# Shaping a nanobody against a DUF4440 protein

The target is a DUF4440 domain-containing protein from Bacteroidota.

Target sequence: MKRTFLFLMLCGCSLVMRAQTADEKAVAAAVETLRKAMVDADKAGLEKITADALSYGHSSGKVENKAAFVEAIVTGKSDFKSIELADQTITISENLALVRHKLTGETNNDGQPGTVNLGVLLVWQKQKGQWKLIGRQAFKL

Starting nanobody, numbered sequentially along its chain: QLQLVESGGGLVQAGGSMRLSCAASRNIDIYEMGWHRQAPGKQRELVAKIDDRGTDYADSVKGRFTISRDNTKNTVYLQMNSLKVEDTAVYYCAALTADYDTYYWGQGTQVTVSS

Folding the sequences together gives this model.
């Protein structure tokens, strides 16, 4: 009876630890998927990686919903030629993930070259086994 | 499209003065305007900025450099006094817009301070 109870406890702990590690890897991969979709202006990719309830905030206080965010990227009103991410941290809390990083890049908004240099908070939610971006807020460094 | 054109750079002896100008193709009232510089092998750094709330300066230039603007001419100035060899860099005019958090840059003007 005591040996069987201990065996079940060890198996349970191992499964929980593996699930947490898998979620961190999945969120990191989702961040990279988002980064690439933004650089590539990939409409289908952007729609797939973002939640329907997306709230996308700029450092100015401007906030876009999913449709407006995707349209801005696809039409080139917001056109990232490159995105570099640094100092990334990931915190998992059940079905939520908080990601923080520094974002730099070259832009070409409406055909005019520029740059960005931002701090970013991303909020991810696991929806039906898939991590979706549900919140983003940028701020000046 | 906003265009920024710097002028006034060149060679100056240490202890001298120089005034940089940045002509904008549009009204600059709504932008945070600034001067940044990049020395060889170094990252671009903020030197001075100005908006409707005031001015701010890098510690390394406080008391020596003054940013100002003339909105009627769509022009931003950087007065550089008591120049040091360490001030040698390419100086860039910058405009930061609220739209998509983007800096727009001029082409830069070289400032070389000789001893």
């Amino acid at each position: 009876m005591k040996r069987t109870f201990l065996f079940l406890m060890l198996c349970g702990c191992s499964l929980v630890m593996r699930a947490q590690t898998a979620d961190e890897k999945a969120v990191a991969a989702a961040v990279e998927t988002l980064r690439k979709a933004m650089v590539d202006a990939d409409k289908a990719g952007l729609e797939k990686i973002t939640a329907d309830a997306l709230s996308y905030g700029h450092s100015s206080g401007k906030v876009e919903n999913k449709a407006a965010f995707v349209e801005a990227i696809v039409t080139g009103k917001s056109d990232f030629k490159s995105i570099e991410l640094a100092d990334q941290t990931i915190t998992i809390s059940e079905n939520l993930a908080l990601v923080r990083h520094k974002l730099t890049g070259e832009t070409n908004n409406d055909g005019q070259p520029g740059t960005v240099n931002l701090g970013v908070l991303l909020v991810w939610q696991k929806q039906k086994g898939q991590w979706k971006l549900i919140g983003r807020q940028a701020f000046k460094l | 499209q906003l265009q920024l054109v710097e002028s006034g750079g060149g060679l100056v002896q240490a202890g001298g003065s120089m005034r940089l100008s940045c002509a904008a193709s549009r009204n600059i009232d709504i932008y945070e305007m600034g001067w940044h510089r990049q020395a060889p092998g170094k990252q671009r750094e903020l030197v001075a900025k100005i908006d409707d709330r005031g001015t701010d300066y890098a510690d390394s230039v406080k008391g020596r450099f003054t940013i100002s603007r003339d909105n009627t001419k769509n022009t931003v100035y950087l007065q550089m006094n008591s120049l040091k060899v360490e001030d040698t860099a390419v100086y860039y005019c910058a405009a930061l817009t609220a739209d998509y958090d983007t800096y727009y840059w001029g082409q830069g003007t070289q400032v070389t301070v000789s001893s």

All structures and binding effects described here are computed, and none has been measured.

## 1. D99N

Problem: D99, in the binder's CDR3 loop, has no lasting contact with the target. Does it matter if D99N removes its charge?

Solution: The mutant is predicted to bind worse, so the starting sequence remains the working design. N99 only grazes target K62, and binder Q1 loses its hydrogen bond to the backbone of target D110. Aspartate may attract the nearby lysine even without touching it.

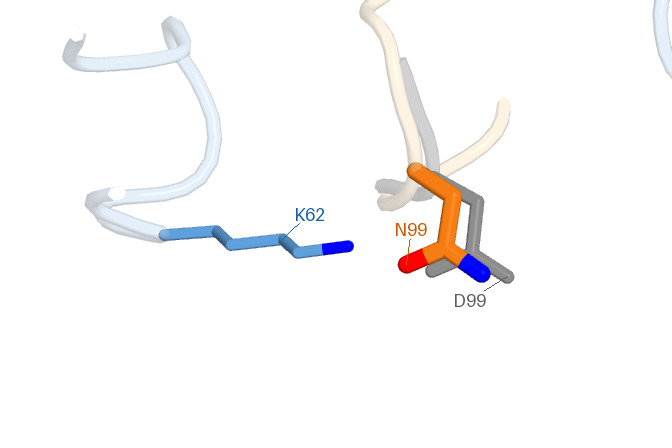
D99N beside target K62, with the old side chain gray, the new one orange and the target blue. Dashes in these pictures mark polar contacts in a single prediction; the text counts only contacts that most of the models share.

## 2. D101K

Problem: CDR3 residue D101 rests against target H58, S59 and L118, and hydrogen-bonds to the side chain and backbone of S59. What happens when D101K reverses its charge?

Solution: The modelled interaction gets much weaker, and D101 stays. The mutant cannot be placed reliably, so its contacts are unknown. Lysine is longer and cannot accept hydrogen bonds as aspartate does, which probably makes it a poor partner for S59.

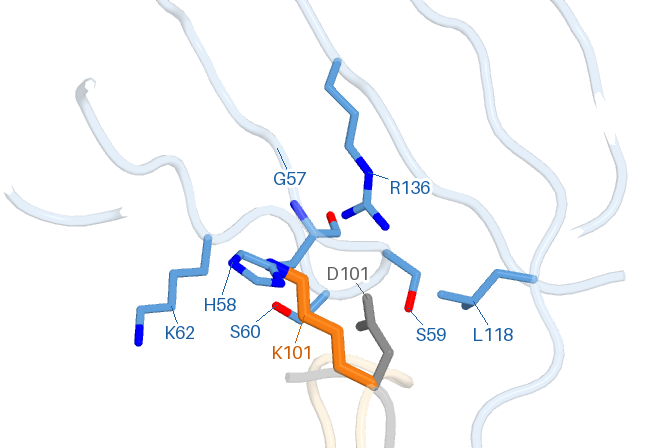
D101K overlaid on the earlier pose, near target H58, S59, L118 and R136.

## 3. D101T

Problem: Threonine is compact, neutral and polar. How does D101T fare in aspartate's place against target H58, S59 and L118?

Solution: By the model, this mutant is far less likely to bind, and it is dropped. No dependable structure emerges. The result suggests that a small polar side chain is not enough, and that the carboxylate's charge or geometry matters.

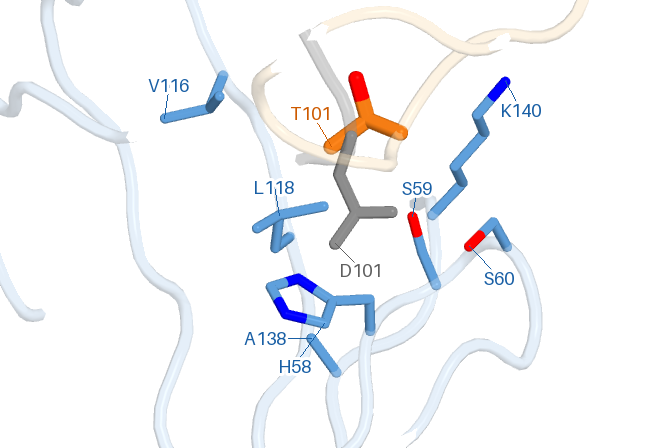
D101T with target residues including H58, S59, V116 and L118.

## 4. L96Y

Problem: L96, at the base of CDR3, leans against target K140. What does L96Y do by bringing in an aromatic ring and a hydroxyl?

Solution: The substitution is computed to be favorable and enters the working design. Y96 keeps the K140 contact and hydrogen-bonds to target S59. Binder A98 now meets target S60, and the D99 backbone bonds to target H58, although binder Y100 and D101 give up some packing. Tyrosine may settle the loop by spanning K140 and S59.

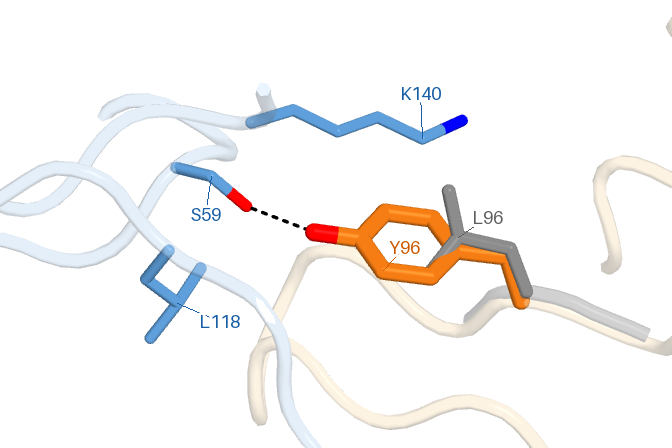
L96Y among target S59, L118 and K140.

## 5. E32K

Problem: E32, in CDR1, forms a salt bridge with target K140. How does the interface respond to E32K?

Solution: This mutant is expected to be a much weaker binder, so E32 is retained. K32 puts a positive charge close to K140, and binder D99 and D101 lose hydrogen bonds to target S60 and H58, respectively. Turning attraction into repulsion is the likely cause.

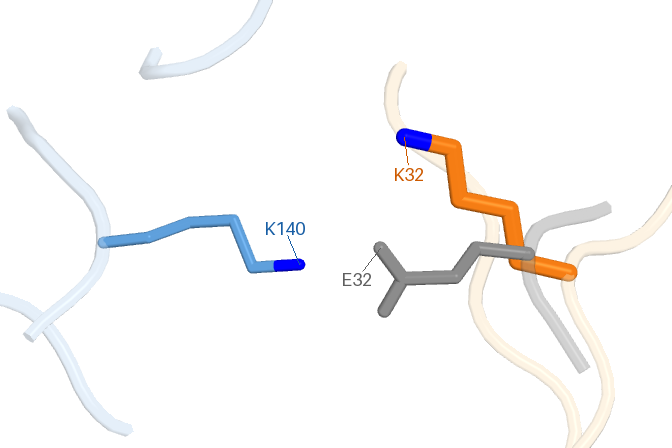
E32K next to target K140.

## 6. D99G and Y103F

Problem: D99 now hydrogen-bonds to target S60, lies against target K62, and bonds through its backbone to target H58 and K62. Y103, also in CDR3, pairs backbone to backbone with target T115. What follows from combining D99G and Y103F?

Solution: The pair is computed to be strongly unfavorable and is discarded. F103 preserves the T115 bond, but G99 only brushes its neighbors, and binder D101 loses a salt bridge that it makes with target R136 in the working design. The contacts point toward D99G as the cause, though this mutant cannot separate the substitutions.

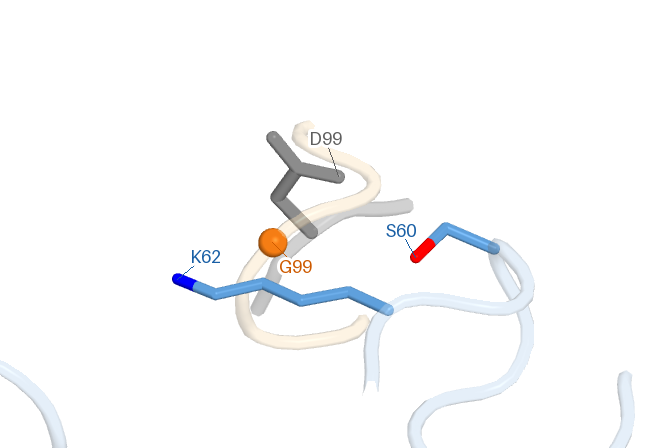
D99G near target S60 and K62.

## 7. D99N with Y96 present

Problem: With Y96 in place, D99 engages target H58, S60 and K62. What does D99N do in this setting?

Solution: The modelled interaction again gets weaker, and the working design keeps D99. N99 makes only glancing contact with H58 and K62 and has no bond to S60. The negative charge plausibly helps hold this version of the loop near the lysine.

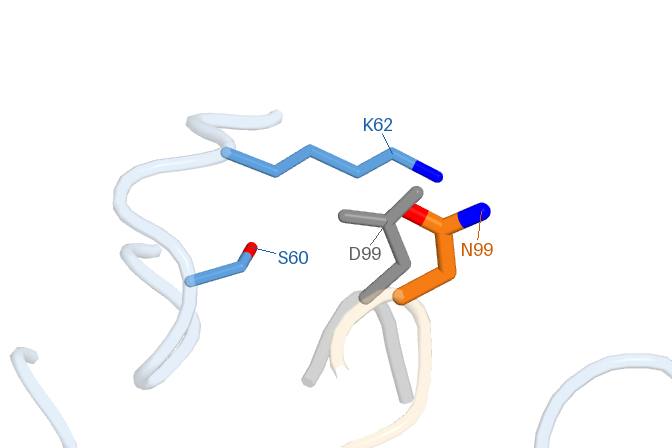
D99N with target S60 and K62.

## 8. D101I

Problem: D101 combines hydrogen bonds to target H58 and S59 with the bridge to target R136, but it also touches the target's nonpolar L118. How does the hydrophobic substitution D101I fare?

Solution: Far worse binding is predicted, and the mutant is set aside. Its placement is too uncertain to interpret. Isoleucine's side chain can form neither hydrogen bonds nor a salt bridge, so it presumably leaves those polar partners unsatisfied.

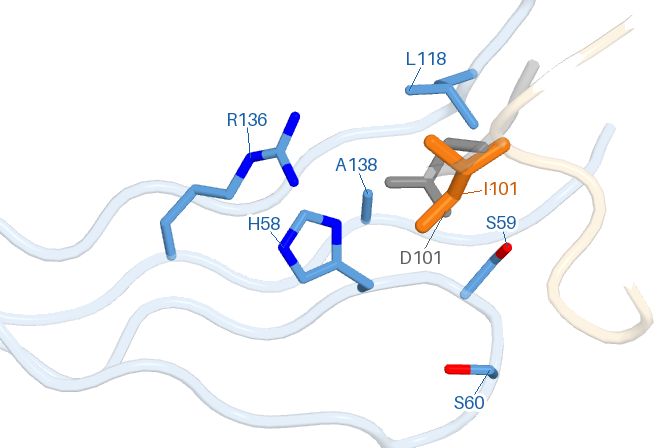
D101I superimposed on the earlier pose, among target H58, S59, L118 and R136.

## 9. Y100Q

Problem: Y100, in the middle of CDR3, rests against target K77. What happens when Y100Q exchanges its ring for a flexible amide?

Solution: The modelled interaction gets stronger, and Q100 joins Y96 in the working design. Glutamine lies against target N109 instead. A slimmer polar side chain may suit this polar edge, although that exchange of contacts does not clearly explain the gain.

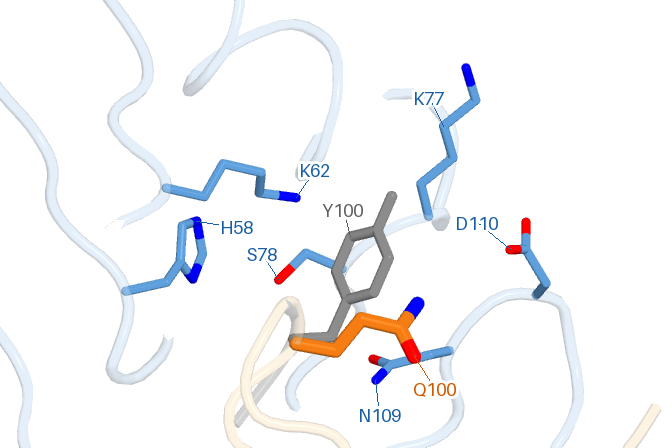
Y100Q with target residues including K77, S78 and N109.

## 10. Y96F and T102S

Problem: Y96 bonds to target S59 and touches target K140, while CDR3 residue T102 bonds to target N109 and touches target G114. Y96F removes a hydroxyl and T102S a methyl group. What is their joint effect?

Solution: The mutant is predicted to bind much worse, and neither substitution is kept. F96 still meets K140 but loses the S59 bond, while S102 still bonds to N109 but leaves G114. The backbone bond between binder A98 and target S60 also disappears. Either small group, or both, could be helping to position the loop.

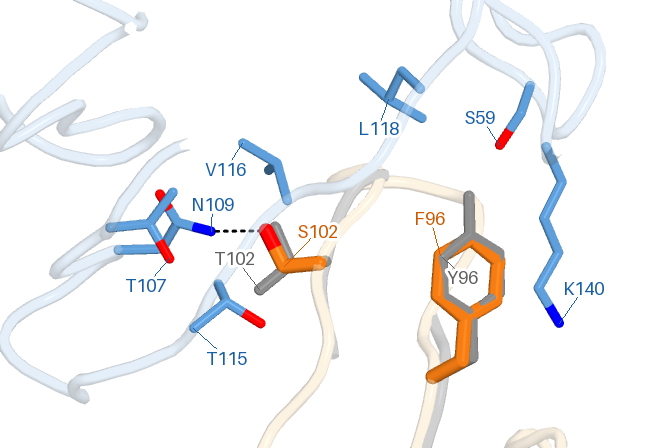
Y96F and T102S with target residues including S59, N109 and K140.

## 11. D101Q

Problem: D101 is hydrogen-bonded to target H58 and S59 and paired with target R136. What comes of D101Q, which offers a longer, neutral side chain that can still hydrogen-bond?

Solution: A far weaker binder is expected, so aspartate remains. Q101 bonds to H58, R136 and the S59 backbone and touches target L118, but the salt bridge and the bond to the S59 side chain are gone. Binder A98 and D99 also lose bonds to target S60. Both charge and length appear to matter.

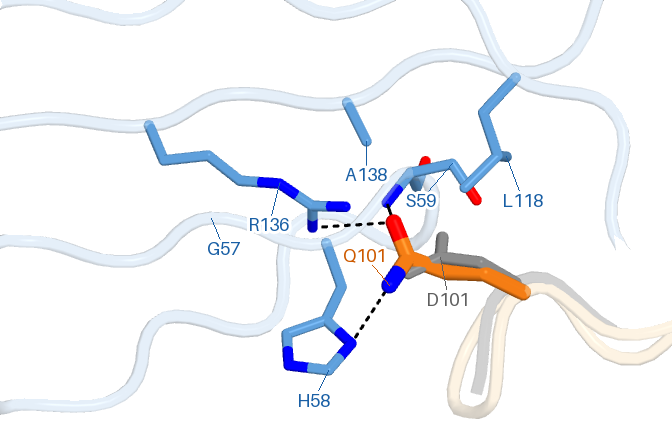
D101Q surrounded by target H58, S59, L118 and R136.

## 12. T102I and Y104S

Problem: CDR3 residues T102 and Y104 both hydrogen-bond to target N109. T102 also touches target G114, and Y104 lies along target Q112, P113 and G114. How do T102I and Y104S act together?

Solution: The model makes binding much less likely, and the working design is unchanged. There is no trustworthy pose. Isoleucine lacks threonine's hydroxyl and serine lacks tyrosine's broad ring, so the hold on this target loop may fail, but their separate contributions are unknown.

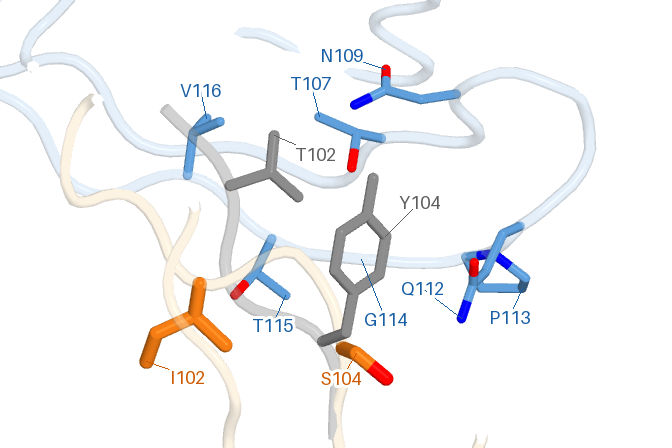
T102I and Y104S placed on the earlier pose, beside target N109, Q112, P113 and G114.

## 13. D101W

Problem: D101 sits among target H58, S59, L118 and R136. What results when D101W trades its charge for a large aromatic surface?

Solution: The trade is computed to be highly unfavorable and is not adopted. W101 bonds to H58 and spreads over target S78, F80, T107, N109 and V116, but abandons S59 and R136. Binder A98 and D99 lose backbone bonds as well. Wider contact apparently cannot replace the polar network around aspartate.

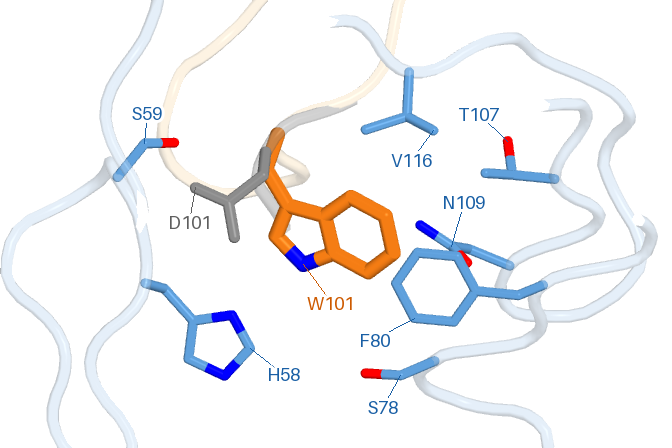
D101W with target residues including H58, S78, F80 and V116.

## 14. E32R

Problem: E32 still pairs with target K140. How does E32R, with arginine's long reach and distributed positive charge, perform here?

Solution: The modelled interaction becomes far weaker, and E32 stays. R32 lies near the like-charged K140, and binder A98 loses its backbone bonds to target S59 and S60. Together with E32K, this suggests that the position needs to complement the lysine's charge.

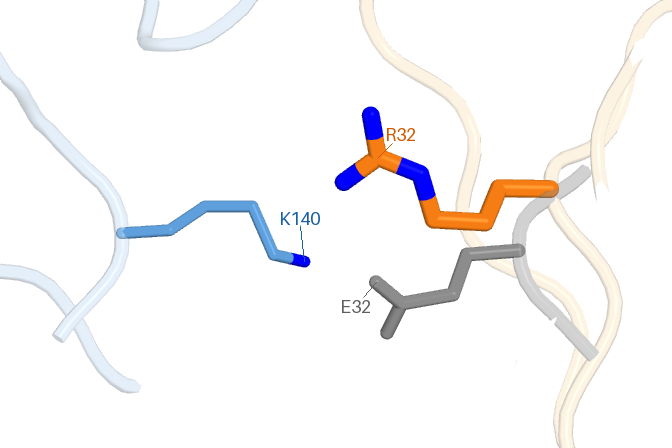
E32R beside target K140.

## 15. A98G and D99N

Problem: In CDR3, A98 touches target S60 and bonds through its backbone to target S59 and S60. D99 bonds to target H58, S60 and K62. What happens when A98G accompanies D99N?

Solution: The mutant is predicted to bind better and becomes the working design. G98 adds a backbone-to-backbone bond with S59, while N99 keeps the H58 and S60 bonds and rests against K62. Because D99N alone is computed to be unfavorable in earlier designs, glycine's flexibility may let the loop settle in a way that accommodates asparagine. However, A98G is not tested alone, and Q100 is also absent from those earlier designs.

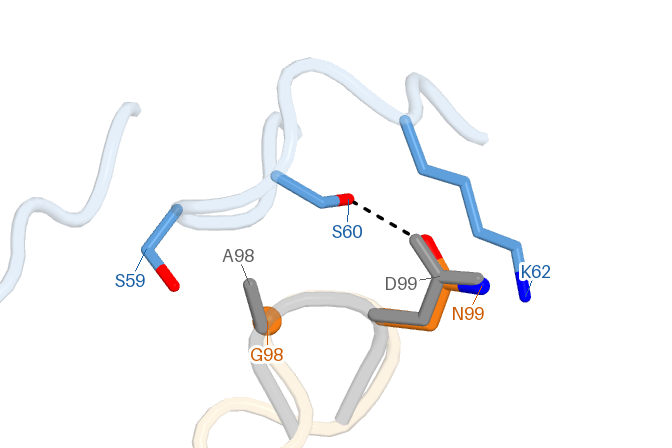
A98G and D99N alongside target S59, S60 and K62.

## 16. Y96D

Problem: Y96 bonds to target S59 and lies against the target's positively charged K140. What does Y96D do by placing a negative charge there?

Solution: This mutant is expected to be a much weaker binder, so tyrosine is kept. D96 does form a salt bridge with K140, but it has no bond to S59, and binder G98 loses its S59 bonds too. Reaching the serine seems to matter more than adding a charge pair.

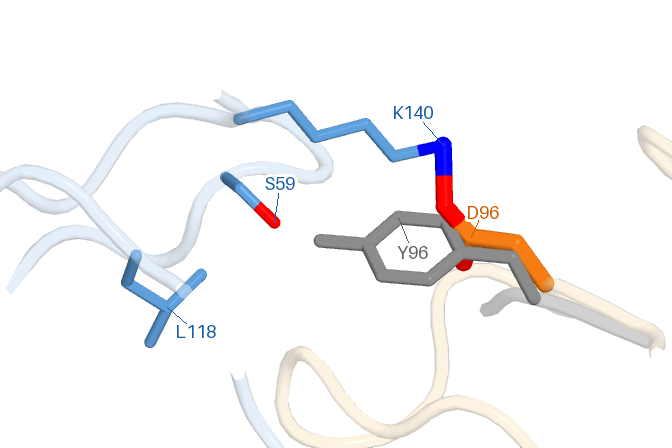
Y96D among target S59, L118 and K140.

## 17. T102N

Problem: T102 bonds to target N109 and touches target G114. How does T102N, a swap from hydroxyl to amide, affect the interface?

Solution: Binding is less likely by the model, and T102 remains. N102 turns to target T107, touching and hydrogen-bonding to it, and also bonds to the backbone of target T115. These new contacts seem not to repay the loss of N109 and G114.

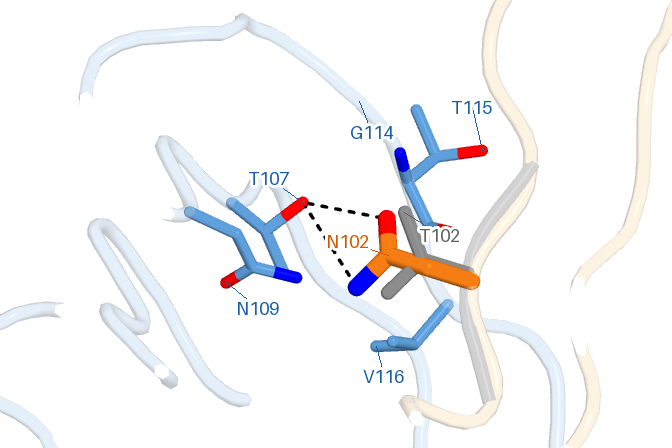
T102N with target T107, N109, G114 and T115.

## The resulting design

The best design carries L96Y, A98G, D99N and Y100Q. It is predicted to bind far better than the starting nanobody, and its interface is modelled with confidence.

Final sequence: QLQLVESGGGLVQAGGSMRLSCAASRNIDIYEMGWHRQAPGKQRELVAKIDDRGTDYADSVKGRFTISRDNTKNTVYLQMNSLKVEDTAVYYCAAYTGNQDTYYWGQGTQVTVSS

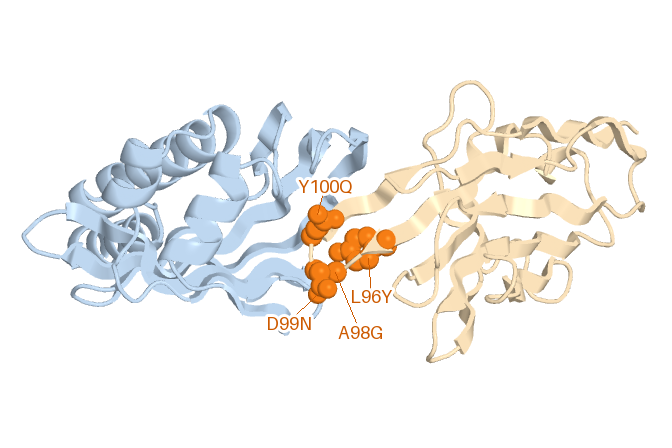
The final complex, with the target pale blue, the binder pale orange and side chains that differ from the start as orange spheres.

## What the target wants

The predictions favor a CDR3 that engages both the target's H58–K62 stretch and its N109–T115 stretch. The clearest preference is for aspartate at binder position 101, where a short, charged side chain links target H58, S59 and R136. Position 96 favors tyrosine, which spans target K140 and S59, and position 32 favors glutamate opposite K140.

Along the other stretch, binder T102 and Y104 supply hydrogen bonds to target N109 and packing around target G114. The binder's Y103 backbone and framework W105 bond to target T115. Binder positions 98–100 offer room for change, with glycine, asparagine and glutamine favored together, although N99 is favored only in the design that also has G98.

The predictions argue against replacing D101, putting a positive charge at position 32, or trimming side chains at 96, 102 and 104, although much of that trimming is tested only in pairs. A new salt bridge or a broader contact is not expected to help when it costs the hydrogen bonds around target S59.